The target is a DUF5666 domain-containing protein from Actinomadura, possibly just one domain of it.

Target sequence: MKRKDGFHLATWQRGKITAVSATGVTVRSDDGVSWTWTSDGKTRVRKNGEKSSLKGLASGDQVLVAGERSGGTRTARLIRVPKHR

Starting nanobody, numbered sequentially along the chain: QVQLVESGGGLVQPGGSLRLSCAASGFTLSRYVAAWFRQAPGKEREGVSWLSKSGRSATYVDSVKDRFTISRHNANNTVYLQMNMLKPEDTAIYYCAAGPDLDDPDDDNDGLYWGQGTQVTVSS

The two are predicted to dock like this:
Amino acid sequence: MKRKDGFHLATWQRGKITAVSATGVTVRSDDGVSWTWTSDGKTRVRKNGEKSSLKGLASGDQVLVAGERSGGTRTARLIRVPKHR
Amino acid sequence: QVQLVESGGGLVQPGGSLRLSCAASGFTLSRYVAAWFRQAPGKEREGVSWLSKSGRSATYVDSVKDRFTISRHNANNTVYLQMNMLKPEDTAIYYCAAGPDLDDPDDDNDGLYWGQGTQVTVSS
Repeated sequence: MKRKDGFHLATWQRGKITAVSATGVTVRSDDGVSWTWTSDGKTRVRKNGEKSSLKGLASGDQVLVAGERSGGTRTARLIRVPKHR
Repeated sequence: QVQLVESGGGLVQPGGSLRLSCAASGFTLSRYVAAWFRQAPGKEREGVSWLSKSGRSATYVDSVKDRFTISRHNANNTVYLQMNMLKPEDTAIYYCAAGPDLDDPDDDNDGLYWGQGTQVTVSS
């Protein structure tokens, strides 16, 4: 009861998707950092302002990813392809 | 044109204090969660502190809790990090950031902004 969830590390990345899998995405930011983000049932995916899923994402998509890091795993809570066009 | 610019870094002795400032231009900072990240030599960038859009709710990594205080002045488009009781392990480049609210499913902001960083060195 008195034990809180441990340390919460929020983290953010903007970049280009370089790989999509059934379980997540790899994103490379402009500074050259590549991170692989794990997706789960709570991950919200939005593309062009509409709900979507990992299936709606593709290599080359510019994205904002936000999520949590625990023990070396980055879990996405939000994956958003911004409205362009 | 759109940027975050950090200032206030420098060299300080252990036990000392520094106040970092981060000024936003080209966008409205109050629409975003504000954060400070840091990167020590040879390490990954890590989160230090996060502050809600209103400035009323703050979160800190355990290693800086009770020593660092994040704040914002939304009318001036600025966020701050007061760092007290500094230790050599606090030595890093400190980055200001602004991004979406993870706990608000209706947050439709597209922005993620990073500053260029300011060096903080804690050494005897």

All structures and outcomes here are computed, not measured, and real binding may differ.

Trial 1. The binder's V33 (CDR1) rests on target W12. In CDR3, L102 contacts target A10, R44, A66, G67 and R77, while D108 and D110 graze target R80. Which way does predicted affinity move with V33T, L102V, D108L and D110N?

Result: Essentially nowhere, so the starting design remains the incumbent, the best so far. V102 keeps only target A66, and N110 gains a backbone hydrogen bond to target R14. Losses and gains may cancel.

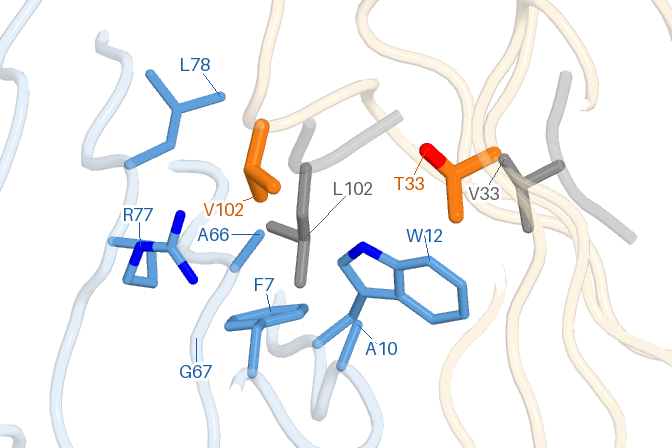
L102V and V33T near target W12 and A66, with old side chains gray, new ones orange and target residues blue. Each close-up shows one of several predicted models, with close polar atoms joined by dashes; the text follows the consensus of the predictions, so the two can differ.

Trial 2. The binder's D110 lightly touches target L64, R80 and P82. In which direction, if any, does D110I change predicted binding?

Result: No clear change. Isoleucine lies against those residues plus target R14 and Q62, but the binder shifts and its L102 leaves target G67 and R77, perhaps offsetting the gain.

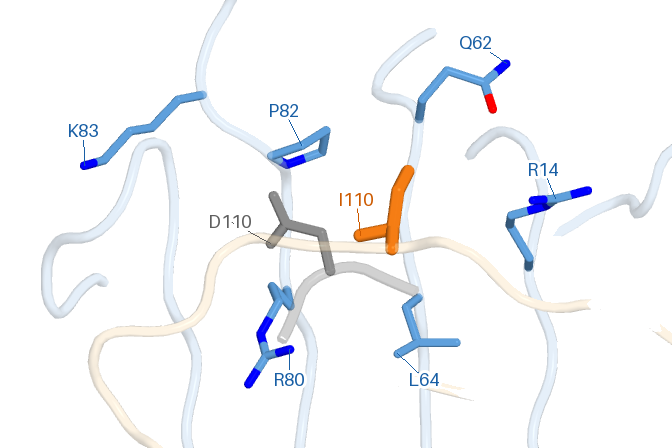
D110I with target R14, L64 and R80.

Trial 3. The binder's L112, in CDR3, sits against target W12, Q13, R14 and L64. Is L112N predicted to be beneficial, detrimental or neutral?

Result: Neutral. Asparagine keeps these neighbors and hydrogen-bonds to the backbone of target Q13 and V65, which may repay the cost of burying a polar group.

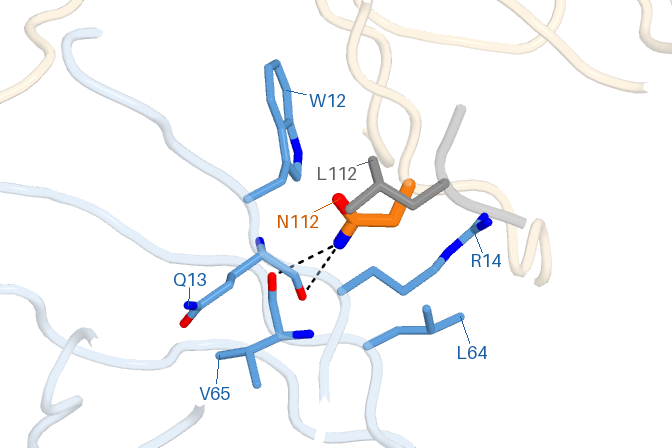
L112N with target Q13 and V65.

Trial 4. The binder's D108 only brushes target R80. Would D108W likely compromise the modelled hold?

Result: Unlikely; it stays about the same. Tryptophan reaches target R44, R46 and L78, and the contacts do not explain why this brings no gain.

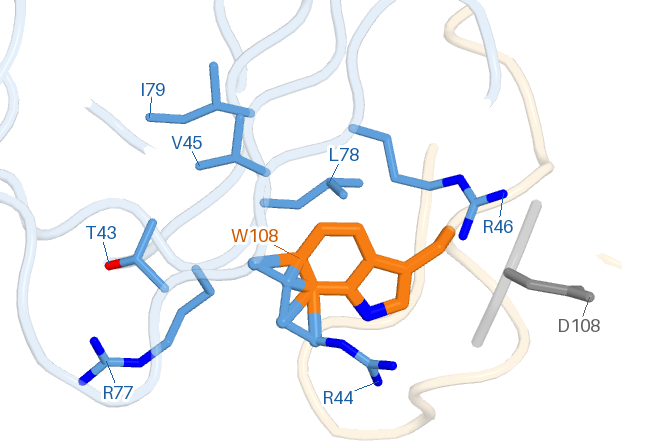
D108W near target R44, R46 and L78, with the old binder overlaid on the new pose.

Trial 5. The binder's D107, in CDR3, has a backbone hydrogen bond to target R80. Which way does predicted affinity move with D107Q?

Result: It stays put. Glutamine loses the bond and merely grazes target R44, suggesting that aspartate contributes little here.

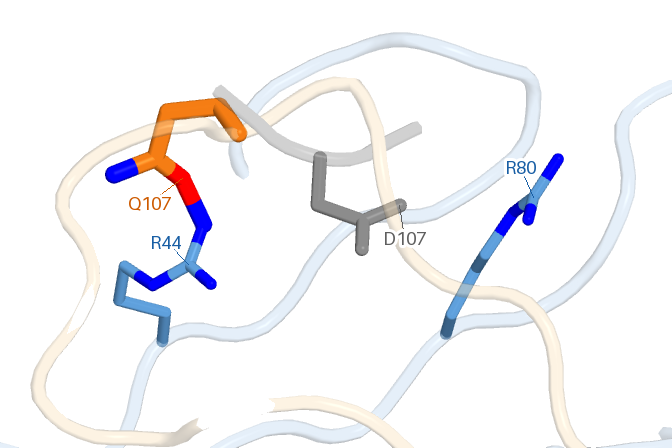
D107Q with target R44 and R80.

Trial 6. The binder's V33 meets target W12, L102 lies across target A66 and R77, P105 brushes target R44, and D107 bonds to target R80. How does predicted binding change with V33L, L102I, P105V and D107W?

Result: It improves greatly, making this the incumbent. The binder repositions, with L33 still on target W12. I102, V105 and W107 all reach target L78, and W107 also lies against target R44, R46 and R80. Covering leucine and the arginines' aliphatic stems with nonpolar groups plausibly helps, though no replacement can be credited alone.

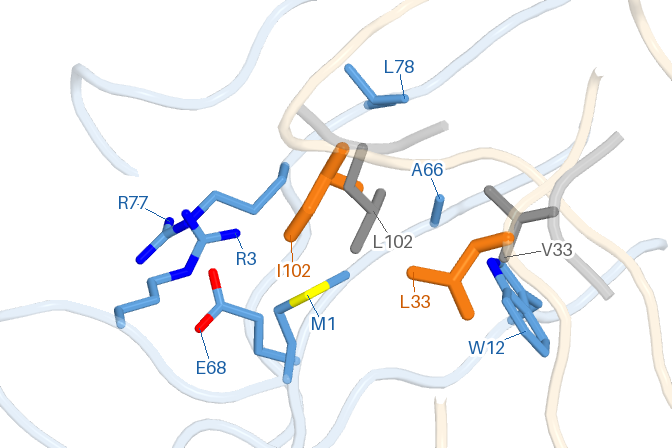
L102I and V33L with target W12, A66 and L78.

Trial 7. The binder's D106, in CDR3, makes a backbone hydrogen bond to target R80. Is D106E predicted to be beneficial, detrimental or neutral?

Result: Neutral. Glutamate makes no lasting contact, and neighboring loop residues swap partners, so the bond seems dispensable.

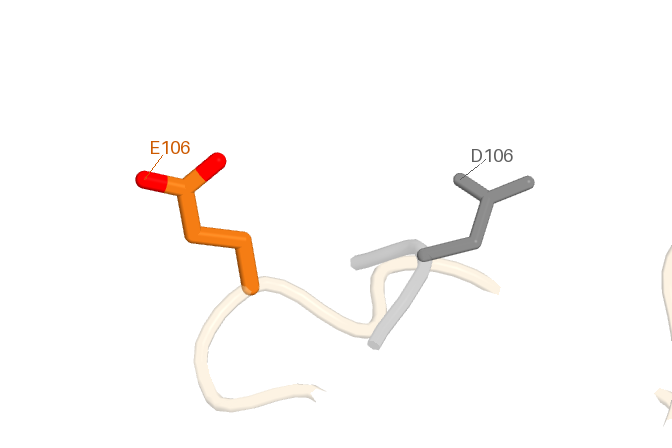
D106E, with the old binder overlaid on the new pose and no target residue close enough to draw.

Trial 8. The binder's A35 (CDR1) touches target W12, V105 target L78, W107 the target's R44, R46, L78 and R80, and D110 target R14 and R80. Would A35V, V105Y, W107D and D110E likely compromise the modelled hold?

Result: Yes, severely. V35 and Y105 keep their partners and E110 forms a salt bridge with target R80, but D107 only skims target R46 and R80. Losing the broad aromatic surface is a plausible but unisolated cause.

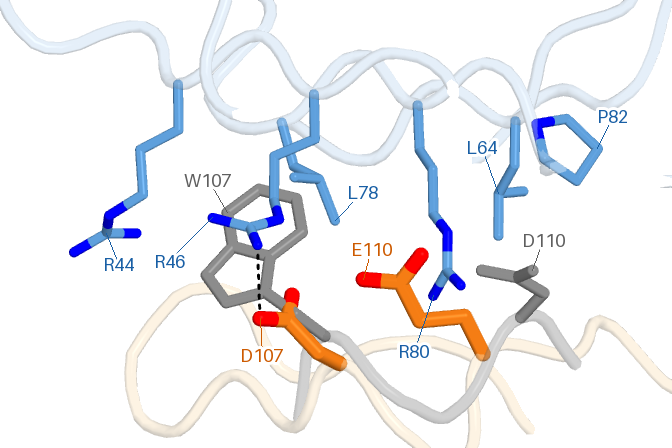
W107D and D110E with target R46, L78 and R80.

Trial 9. The binder's D110 rests against target R80 and makes a backbone hydrogen bond to target R14. Which way does predicted affinity move with D110T?

Result: Downward. T110 bonds to target R80 instead, and the binder's P100 leaves target L64. Loop rearrangement may matter more than charge, since isoleucine was tolerated here in the starting design.

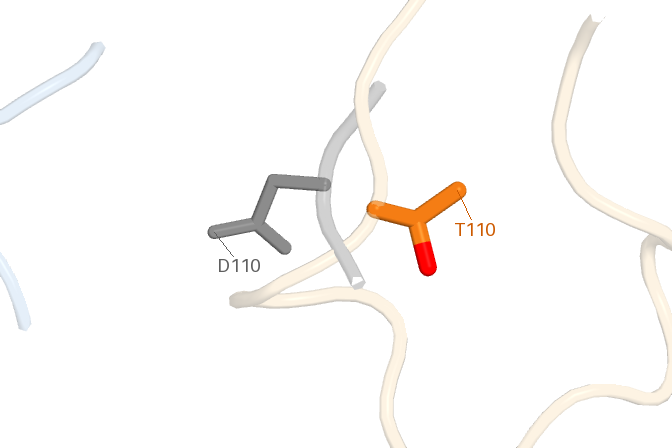
D110T, with the old binder overlaid on the new pose and no target residue within drawing range.

Trial 10. In CDR3, the binder's D103 grazes target R3 and V105 contacts target L78. How does predicted binding change with D103A and V105T?

Result: It deteriorates. A103 has no stable partner, and T105 leaves target L78, just brushing R44. Threonine's hydroxyl may suit this patch less than valine's methyl, but the two effects are not separated.

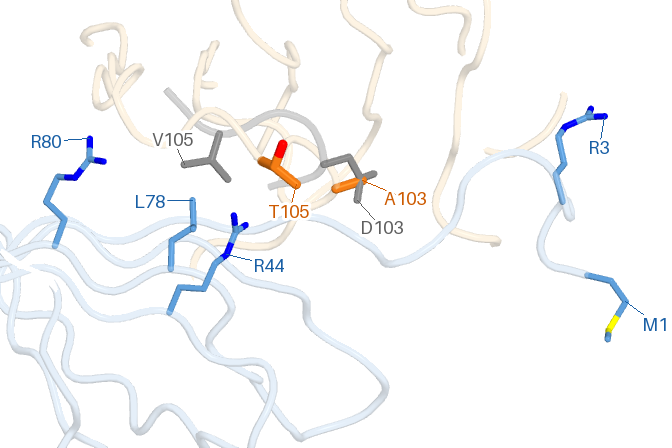
D103A and V105T with target R3, R44 and L78.

Trial 11. The binder's L33 touches target W12. P100, in CDR3, nestles against target W12, L64 and A66, with a backbone hydrogen bond to W12. Are L33I and P100I together predicted to be beneficial, detrimental or neutral?

Result: Strongly detrimental. I33 keeps target W12, but I100 hardly reaches it, and the binder's W107 and D110 stop packing against target R80. Proline's rigid ring may be what shapes the loop, though I33 could share responsibility.

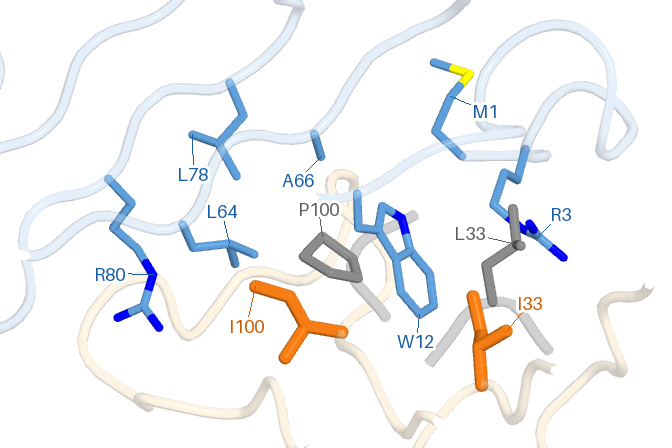
P100I and L33I with target W12, L64 and A66.

Trial 12. The binder's L112 contacts target W12, Q13, R14 and L64. Would L112I likely compromise the modelled hold?

Result: Unlikely; the predicted hold tightens, and this becomes the incumbent. I112 keeps target W12, Q13 and L64 and makes a backbone hydrogen bond to R14. As the binder resettles, its framework F37 meets target T11 and its R45 forms a salt bridge with target D31. Beta-branched isoleucine favors an extended backbone, which may suit this target strand.

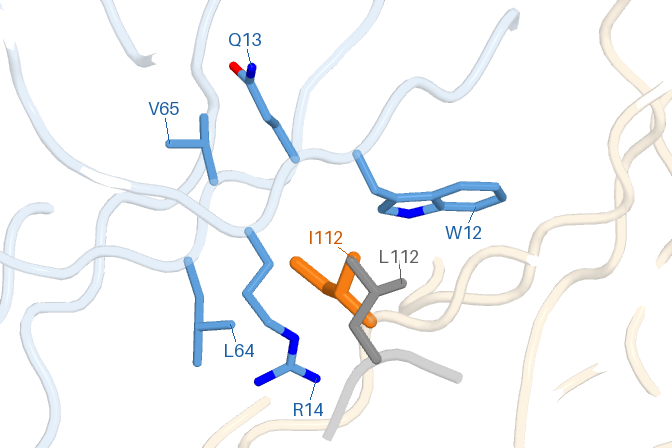
L112I with target W12, Q13, R14 and L64.

Trial 13. The binder's W50 (CDR2) covers target F7, L9 and A10, hydrogen-bonding to the A10 backbone. A98 grazes target W12, D110 pairs with target R80, and I112 adjoins target W12 and L64. Which way does predicted affinity move with W50Y, A98V, D110F and I112W?

Result: Sharply downward, with no reliable placement of the binder. Larger side chains may crowd the area around target W12, but there are no contacts to confirm it.

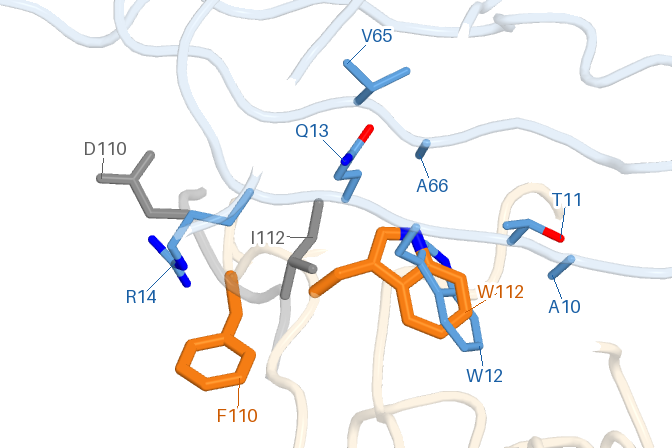
I112W and D110F overlaid on the earlier design's pose, near target W12 and R14.

Trial 14. The binder's L33 touches target W12 and I102 spans target A66, G67, E68 and R77. N109 brushes target L64 and R80, and D110 has its salt bridge to R80. How does predicted binding change with L33V, I102P, N109L and D110A?

Result: It deteriorates greatly, and the complex cannot be modelled with confidence. Proline may distort CDR3 while alanine removes the salt bridge, but their shares are unknown.

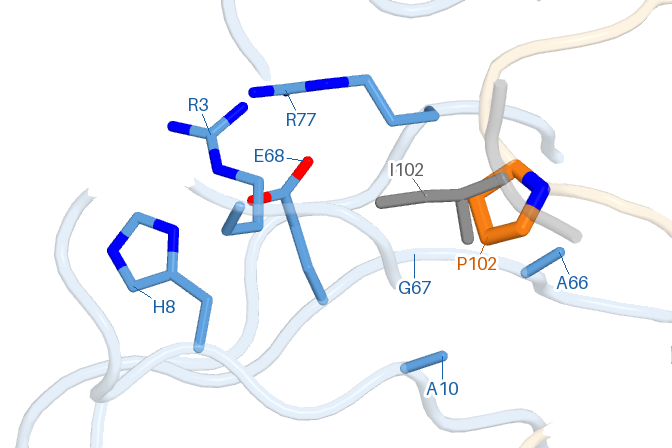
I102P near target A66, G67 and R77.

Trial 15. The binder's T59, in CDR2, lightly touches target F7 and L9. Is T59N predicted to be beneficial, detrimental or neutral?

Result: Strongly detrimental. N59 has no lasting contact, and the binder moves, breaking the salt bridges from its E44 to target R74 and its R45 to target D31. Threonine may steady the binder's own strand, as its faint contacts hardly explain such a drop.

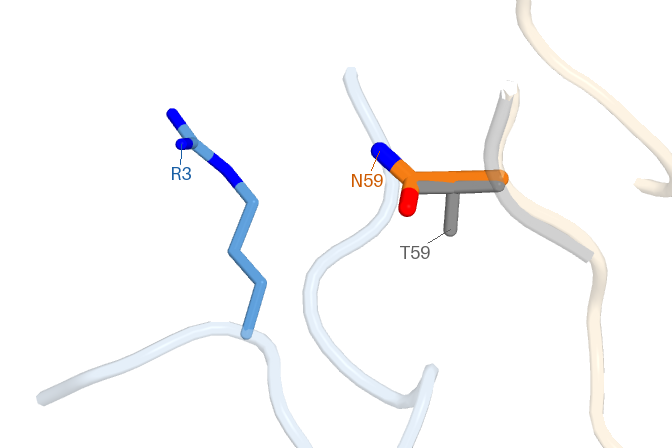
T59N and target R3, with the old binder overlaid on the new pose.

Trial 16. The binder's A58 (CDR2) grazes target F7, and I102 lies along target A66 to E68 and R77. Would A58P and I102P likely compromise the modelled hold?

Result: Yes, severely. P102 keeps target R77 but leaves A66 to E68, and P58 finds no stable partner. The displaced binder also loses its A35 contact with target W12. Either proline could impose an unsuitable backbone shape.

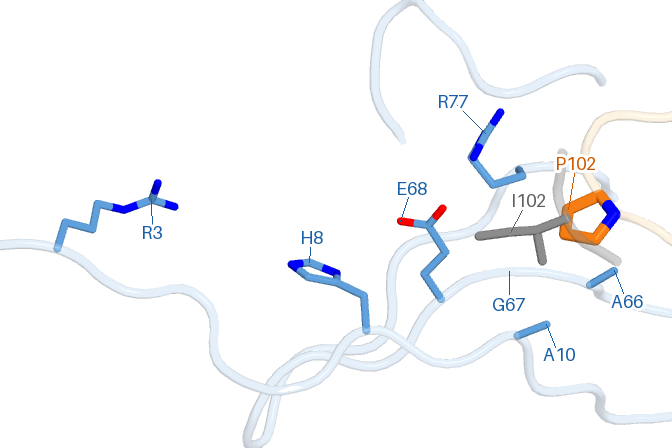
I102P with target A10, A66 and R77.

Trial 17. The binder's W50 covers target F7, L9 and A10, while I112 fits against target W12, Q13 and L64. Which way does predicted affinity move with W50M and I112W?

Result: Steeply downward, leaving no trustworthy docking position. Methionine cannot reproduce tryptophan's ring hydrogen bond, and W112 may be too bulky. As in trial 13, both positions change together, so either could be responsible.

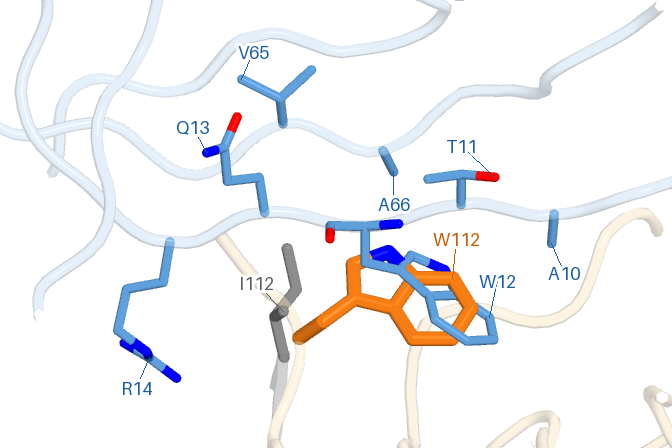
I112W overlaid on the earlier design's pose, near target W12 and Q13.

Trial 18. The binder's L33 rests on target W12, and D103 forms a salt bridge with target R3. How does predicted binding change with L33V and D103G?

Result: It improves, giving a new incumbent. G103 gives up the salt bridge and just brushes target G6. V33 now touches target F7 as well as W12, while the binder's S52 gains target F7, T59 hydrogen-bonds to target H8, and D101 meets target G6. Smaller side chains may make room for this target loop, though neither replacement is tested alone.

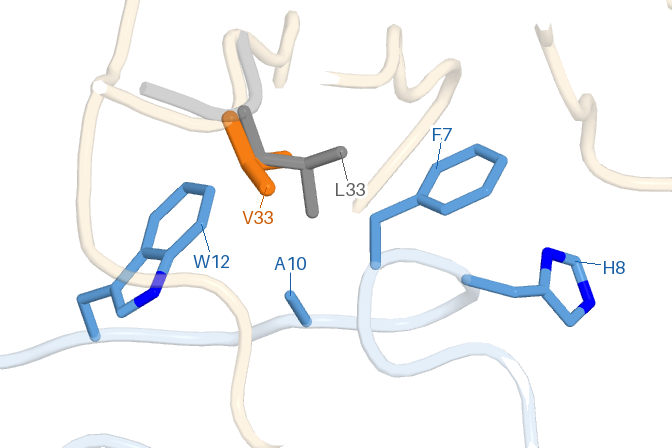
L33V with target F7 and W12.

This last incumbent is the best design overall. It carries L102I, D103G, P105V, D107W and L112I, with position 33 back to valine. It is predicted to bind far better than the start, through a confidently modelled interface.

Final sequence: QVQLVESGGGLVQPGGSLRLSCAASGFTLSRYVAAWFRQAPGKEREGVSWLSKSGRSATYVDSVKDRFTISRHNANNTVYLQMNMLKPEDTAIYYCAAGPDIGDVDWDNDGIYWGQGTQVTVSS

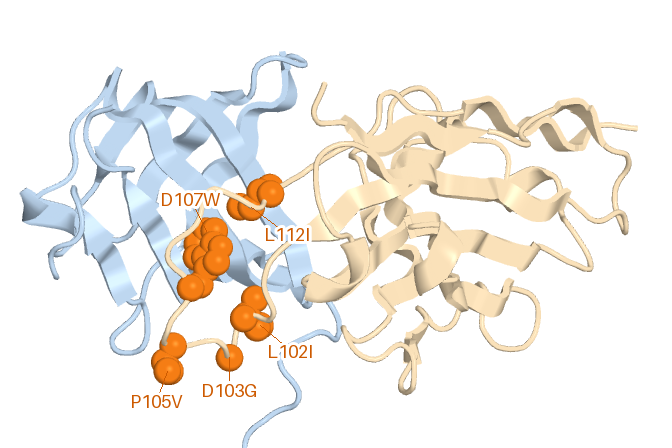
The whole final complex, with the target pale blue, the binder pale orange and side chains that differ from the start as orange spheres.

The predictions favor a compact nonpolar surround for target W12, supplied by the binder's V33, A35, A97, P100 and I112. Position 112 has the clearest individual evidence, with isoleucine preferred over leucine. They also favor an aliphatic side chain at binder 102 along target A66 to E68, and a large aromatic at binder 107 over target L64, A66, L78 and R80, although both arrived in a group.

Against the target's G6 to A10 stretch, the favored binder has tryptophan at 50, threonine at 59 and glycine at 103. Opposite charges complete the interface, with binder E44 facing target R69 and R74, binder R45 facing target D31, and binder D110 facing target R80.

The predictions argue directly against T59N and D110T. Evidence from combined replacements also cautions against proline at binder 58 or 102, tryptophan at 112, a polar residue at 105, and giving up W50, P100 or W107. Extra contacts alone, as with D108W or D110I, need not improve predicted binding.